# Reading a minibinder interface on the molybdopterin synthase sulfur carrier subunit

The target is the sulfur carrier subunit of molybdopterin synthase, a small protein that supplies sulfur for making the molybdenum cofactor. The site spans a face of its sheet, the neighboring loops, the edge of a helix and the C-terminal tail.

Target sequence: MPKVTVRYWAAAKAAAGVAEEPYDADTLADALAAVRARHPGELTRVLQRCSFLVDGDPVGTRAHETVRLAEGGTVEVLPPFAGG

Starting binder, a helical design of 94 residues: NSYAKLAAAGATYAQVRADVTRILRSLMRELRKLFRKARRLLASGKISKAQKAELRDQIKRHWDLFMRLKKKYKIDIDAKEIKKGVKKTVKALQ

This is the structural model for those sequences.
Amino acid sequence: MPKVTVRYWAAAKAAAGVAEEPYDADTLADALAAVRARHPGELTRVLQRCSFLVDGDPVGTRAHETVRLAEGGTVEVLPPFAGG
Amino acid sequence: NSYAKLAAAGATYAQVRADVTRILRSLMRELRKLFRKARRLLASGKISKAQKAELRDQIKRHWDLFMRLKKKYKIDIDAKEIKKGVKKTVKALQ
């Protein structure tokens, strides 16, 4: 399984209590399941509204189980963009 | 490794640009929040050297992500105010 860094921004960072942490996961879905398992409280609730970047690229509407992770890669957890 | 990679994965060009634009606007909002936080803590007179360094790092990392996405996907969004804010705030946190 690839080793990836999950980095939390803004409200997600506050909910996680750390800026970033490592996970072993094959897909974005697996990484996020592991994040929810480690952080079952507020971060799990915040994640429902987050956008994600994988290696700096937006995930968009792609199914998270189809998003492959690379060894040494990153997952950026970006809180809601209620843009206005 | 640009939007071409995402298009090969089935995303449309228009959808990728919309997603990136939305993320850029969120990063601008977050940067404005960090500028306000820095100004407030500097005015308090109680900001530590470690807190200054952490705020500089957060601002620089958000700005770097903003610029990387803007350039990579060629998004035409006005970033002049935010760029000035980054420069001014990082300098004040020296």

All structures and binding outcomes here come from prediction, with nothing measured. Each trial makes one swap in the baseline, the best design so far.

## 1. Ser26 to glycine

What does glycine in place of Ser26 do in the binder's second helix? The modelled interaction gets stronger. Serine rests against the target's Phe81, whereas glycine only grazes it, and binder Arg29 gains a hydrogen bond to the backbone of target Ala82. Removing the side chain may let the target's tail settle more comfortably. Gly26 joins the baseline.

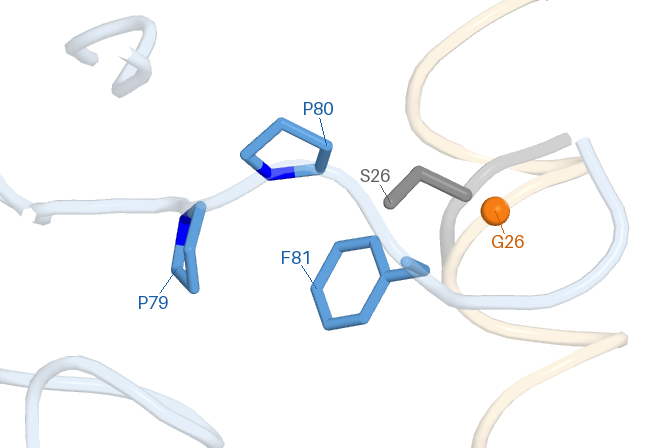
Glycine in place of Ser26, with the old residue gray, the new one orange, and target Pro79, Pro80 and Phe81 blue. These views use one predicted model apiece and draw its polar contacts as dashes; the description keeps to bonds found in a majority of the models.

## 2. Gln58 to aspartate

How about aspartate in place of Gln58, on the third helix? This swap is computed to be highly favorable, and it is kept. Glutamine hardly reaches the target's Lys13, but negatively charged aspartate forms a salt bridge with it, replacing one from binder Glu54. Binder Ile23 also gains contact with target Leu53, and binder Glu30 with target Ala10, so the new pairing may seat the whole binder better.

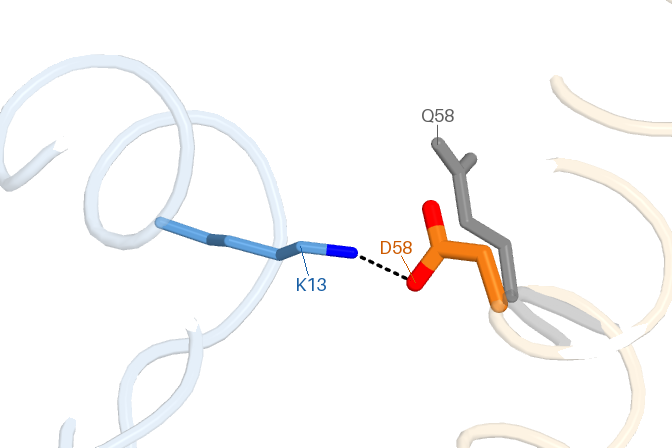
Aspartate in place of Gln58, beside target Lys13.

## 3. Leu69 to phenylalanine

What follows from phenylalanine in place of Leu69? The modelled interaction becomes much weaker, so leucine stays. Either side chain reaches from the third helix to the target's Leu53. With the ring present, however, binder Asp19 and Val20 lose target Pro58, and binder Ile23 loses Leu53. The extra bulk probably props the second helix away from the surface.

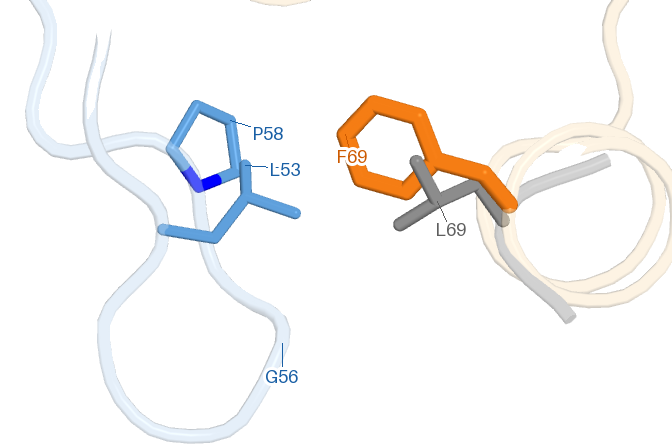
Phenylalanine in place of Leu69, with target Leu53, Gly56 and Pro58.

## 4. Leu65 to isoleucine

How does an isomer fare, with isoleucine in place of Leu65? It is computed to be strongly unfavorable and is dropped. This third-helix position still meets the target's Trp9, and isoleucine also touches target Glu76. Binder Arg22 gains a hydrogen bond to target Ser51, but binder Asp19 and Ile23 part from target Pro58 and Leu53, respectively. Branching nearer the backbone may disturb how the helices sit.

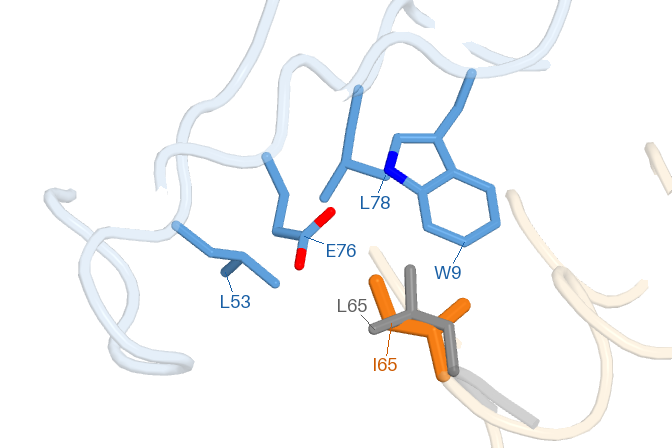
Isoleucine in place of Leu65, among target Trp9, Leu53, Glu76 and Leu78.

## 5. Gly26 to valine

What would you expect from valine in place of Gly26? The modelled interaction weakens sharply, and the baseline keeps glycine. The drop comes even though valine lies against the target's Phe81, which glycine only brushes, and binder Ser2 gains a hydrogen bond to target Asp57. Glycine outranks both serine and valine, suggesting that the target's tail needs room here.

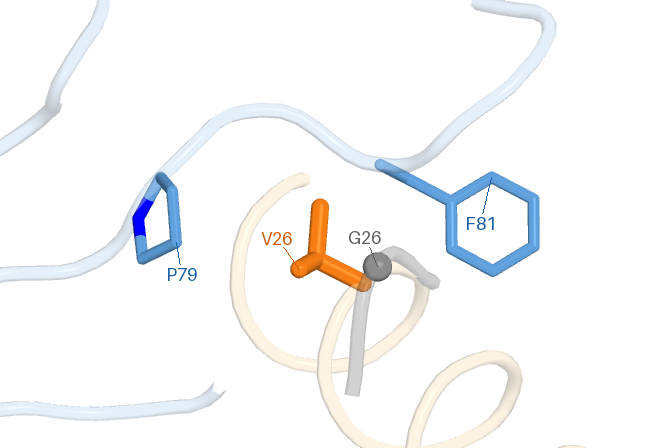
Valine in place of Gly26, near target Pro79 and Phe81.

## 6. Lys72 to valine

And valine in place of Lys72, late in the third helix? The swap is computed to be unfavorable, so lysine remains. Its long, positive side chain makes a salt bridge with the target's Asp57 and a hydrogen bond to the backbone of target Asp55. Valine holds no lasting contact, and binder Tyr73 loses its bond to the backbone of target Gly56. Lysine appears to anchor this acidic loop.

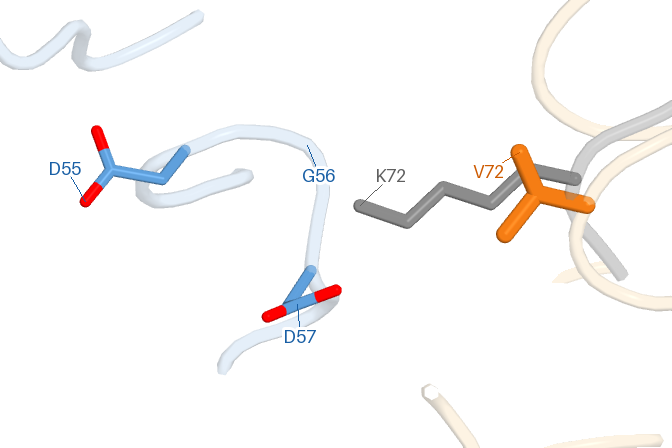
Valine in place of Lys72, with target Asp55, Gly56 and Asp57.

## 7. Arg22 to glutamine

What comes of glutamine in place of Arg22, on the second helix? The modelled interaction is about as strong as before, and the baseline stands. Arginine only skims the target's Ser51, and glutamine finds no stable partner, so there seems to be little to lose or gain.

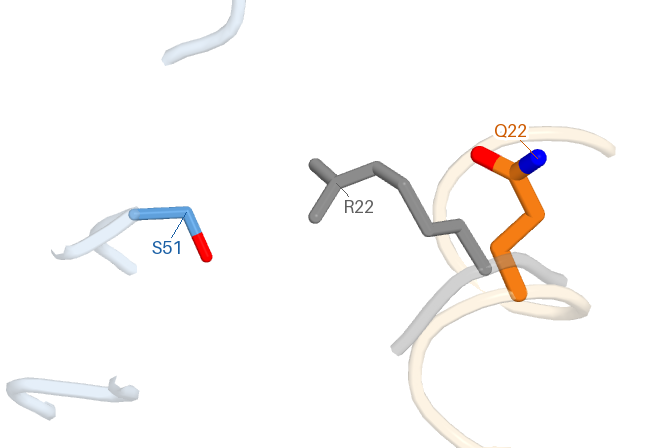
Glutamine in place of Arg22, near target Ser51.

## 8. Asp58 to glycine

Where does glycine in place of Asp58 leave the design? With a weaker modelled interaction, so aspartate is retained. The salt bridge to the target's Lys13 disappears, as does the contact between binder Glu30 and target Ala10. Both glutamine and glycine fall short of aspartate, which points to the value of a negative charge here.

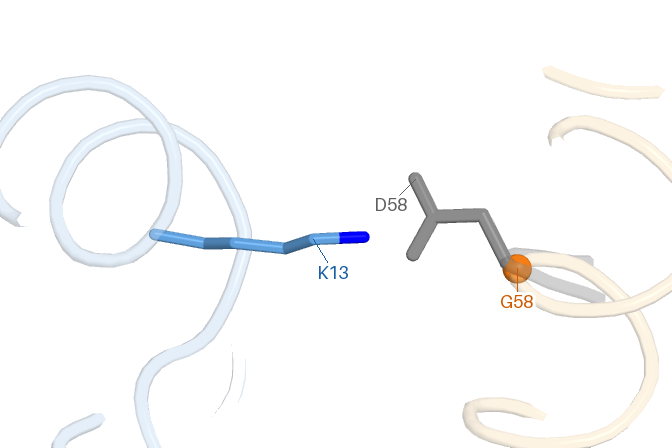
Glycine in place of Asp58, shown with target Lys13.

## 9. Tyr73 to histidine

What happens with histidine in place of Tyr73, on the third helix? The modelled interaction strengthens, and His73 enters the baseline. On the target, tyrosine hydrogen-bonds to Asp57 and the Gly56 backbone and leans on Pro58. Histidine keeps only the Gly56 bond, and binder Glu30 loses touch with target Ala10. A smaller ring may suit the loop, but the contacts do not explain the gain.

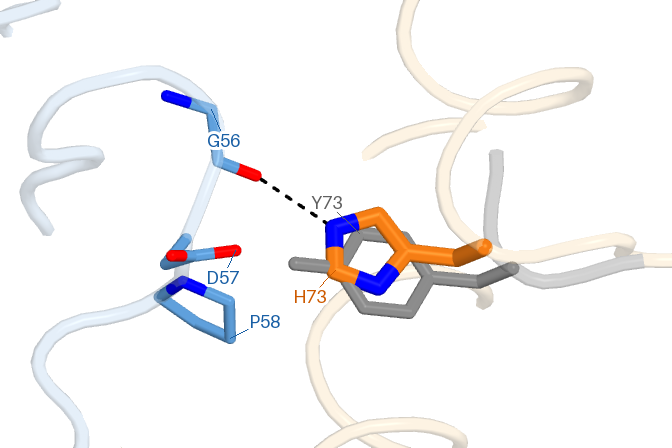
Histidine in place of Tyr73, alongside target Gly56, Asp57 and Pro58.

## 10. Ile23 to asparagine

How does the second helix take asparagine in place of Ile23? The swap is computed to be roughly neutral and is not adopted. Isoleucine nestles against the target's Leu53 and Leu78, while polar asparagine makes only glancing contact with these and target Ser51. Losing hydrophobic packing usually has a cost, and the contacts leave its absence unexplained.

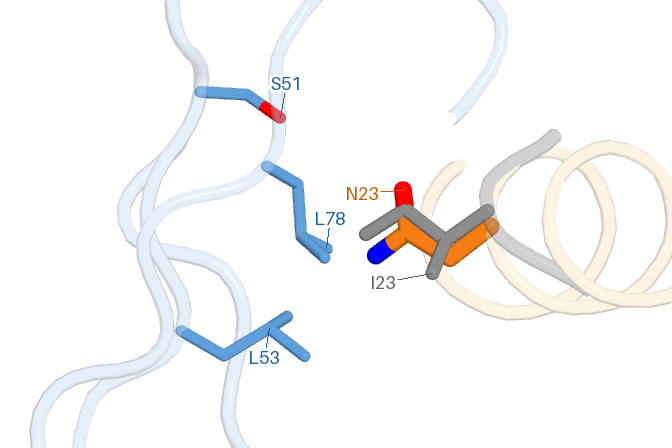
Asparagine in place of Ile23, with target Ser51, Leu53 and Leu78.

## 11. Arg61 to tryptophan

What about tryptophan in place of Arg61, on the third helix? The modelled interaction gets far weaker, and arginine stays. Arginine lies against the target's Trp9 and hydrogen-bonds to the backbone of target Tyr8 and Ala19. Tryptophan spreads over target Arg7, Trp9, Lys13, Ala19 and Glu20 and keeps the Tyr8 bond, but gives up the Ala19 bond. Binder Ile23 and Leu65 also lose target Leu53 and Glu76, respectively, so the rigid ring may win local contact at the expense of overall fit.

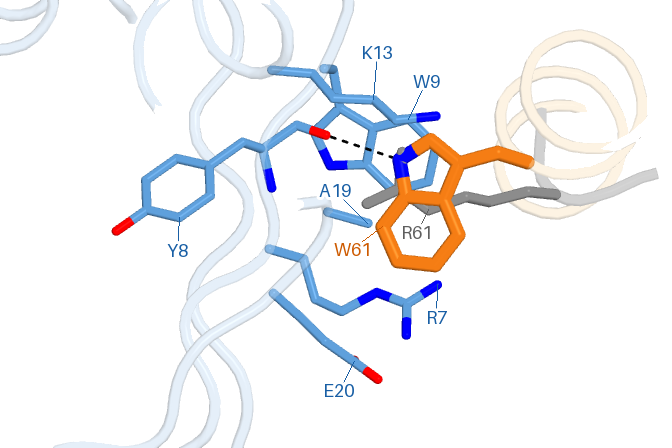
Tryptophan in place of Arg61, among target Arg7, Tyr8, Trp9, Lys13, Ala19 and Glu20.

## 12. Glu30 to aspartate

What is the effect of a shorter acid, aspartate in place of Glu30? The modelled interaction hardly changes, and glutamate remains. Both side chains reach from the second helix to the target's Phe81 and carry the same charge, which probably makes them interchangeable here.

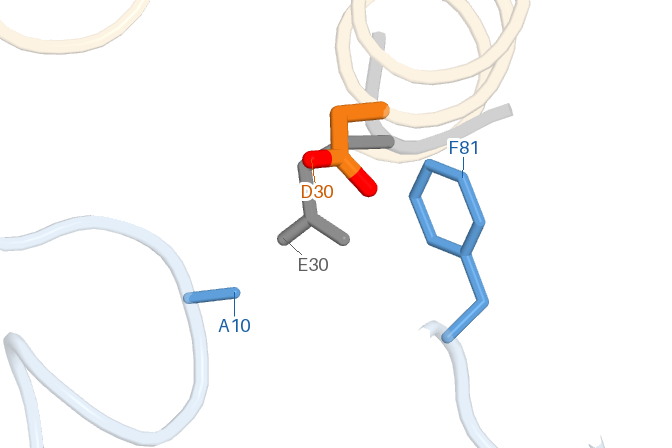
Aspartate in place of Glu30, with target Ala10 and Phe81.

## 13. His62 to arginine

How does arginine in place of His62 compare, on the binder's third helix? It is computed to be unfavorable and is set aside. Both residues sit against the target's Trp9, and binder Leu6 even gains contact with the target's own Arg62. A compact ring might fit beside Trp9 better than a long, charged chain, though the contacts show no clear cause.

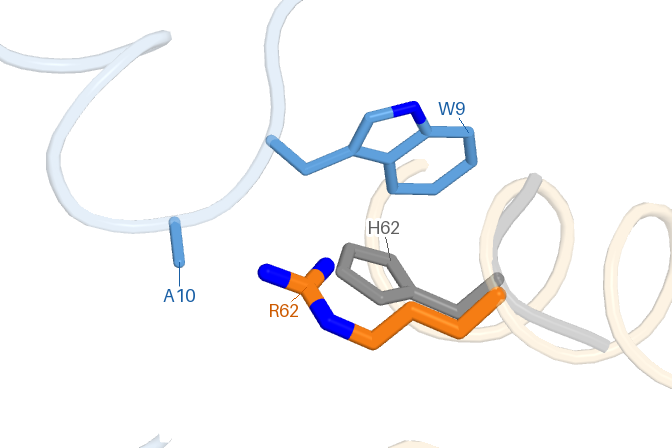
Arginine in place of His62, beside target Trp9 and Ala10.

## 14. Arg25 to tyrosine

What does tyrosine in place of Arg25 bring? The computed effect is essentially neutral, leaving the baseline as it is. Neither side chain at this second-helix position engages the target consistently, which likely explains why such different chemistry matters so little.

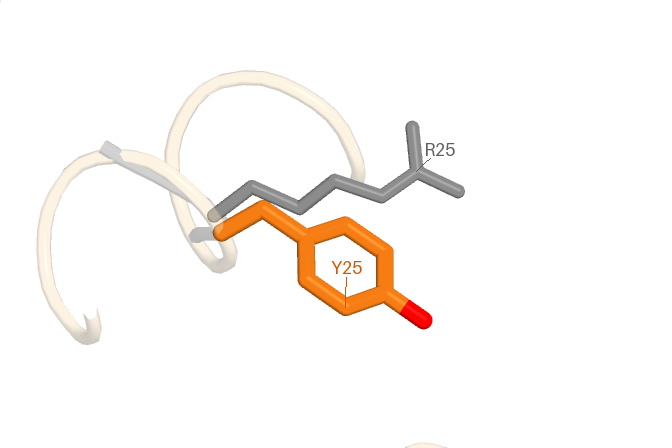
Tyrosine in place of Arg25, with no target residue near enough to be drawn.

## 15. Arg61 to methionine

How does a flexible, uncharged chain do, with methionine in place of Arg61? The modelled interaction gets weaker, so the swap is discarded. Methionine still touches the target's Trp9 and removes a positive charge near target Lys13, but the bonds to the backbone of target Tyr8 and Ala19 vanish, and binder Leu65 loses target Glu76. Together with the tryptophan trial, this suggests that arginine's hydrogen bonds outweigh any repulsion.

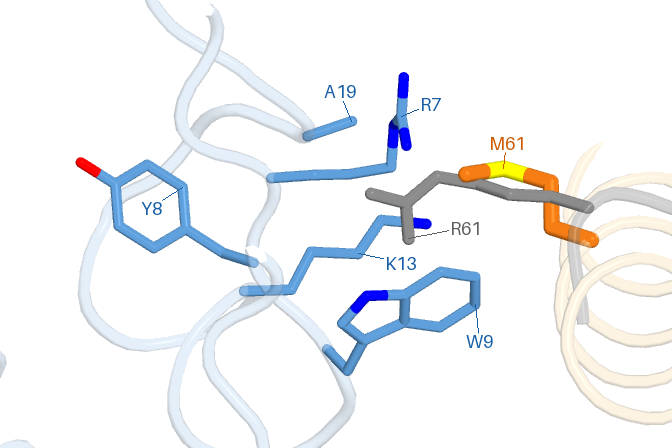
Methionine in place of Arg61, with target Arg7, Tyr8, Trp9, Lys13 and Ala19.

## 16. Arg29 to threonine

What results from threonine in place of Arg29, on the second helix? The modelled interaction holds about level, and the baseline keeps arginine. Arginine hydrogen-bonds to the backbone of the target's Phe81 and lies along target Gly83 and Gly84, whereas threonine merely grazes Phe81. Contacts at the tip of the tail may be worth little, perhaps because it is mobile.

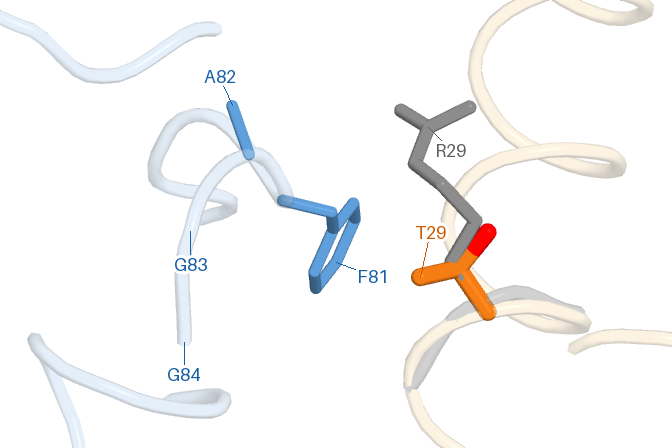
Threonine in place of Arg29, near target Phe81, Ala82, Gly83 and Gly84.

## What the target wants from a binder

The best design carries glycine in place of Ser26, aspartate in place of Gln58 and histidine in place of Tyr73. Its modelled interaction is much stronger than that of the starting binder, and its interface is predicted with confidence.

Final sequence: NSYAKLAAAGATYAQVRADVTRILRGLMRELRKLFRKARRLLASGKISKAQKAELRDDIKRHWDLFMRLKKKHKIDIDAKEIKKGVKKTVKALQ

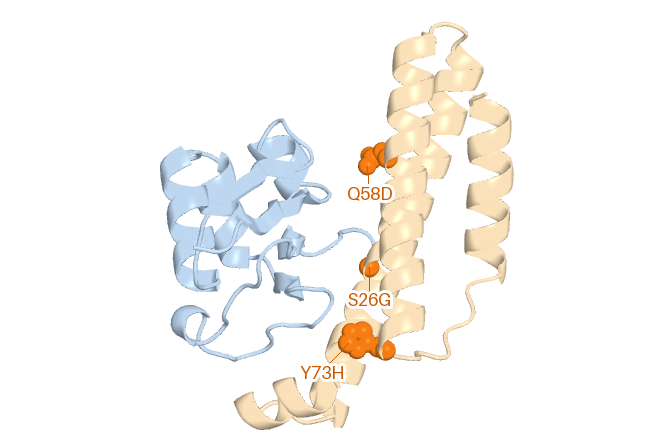
The whole final complex, with the target pale blue, the binder pale orange and the side chains that differ from the start as orange spheres.

The predictions favor a binder whose third helix carries the interface. Its polar anchors are aspartate at 58 for target Lys13, arginine at 61 for the backbone of target Tyr8 and Ala19, and lysine at 72 for the target's acidic loop, where histidine at 73 is preferred to tyrosine. Between these anchors, the preferred shapes are histidine at 62 and leucine at 65 against target Trp9, and leucine at 69 against target Leu53.

On the binder's second helix, the predictions favor glycine at 26, opposite target Phe81, while positions 22, 23, 25, 29 and 30 tolerate the swaps tried. They argue against stripping the anchors of their charged groups or putting arginine at 62, and most strongly against large rings at 61 or 69 and side chains that branch near the backbone at 26 or 65.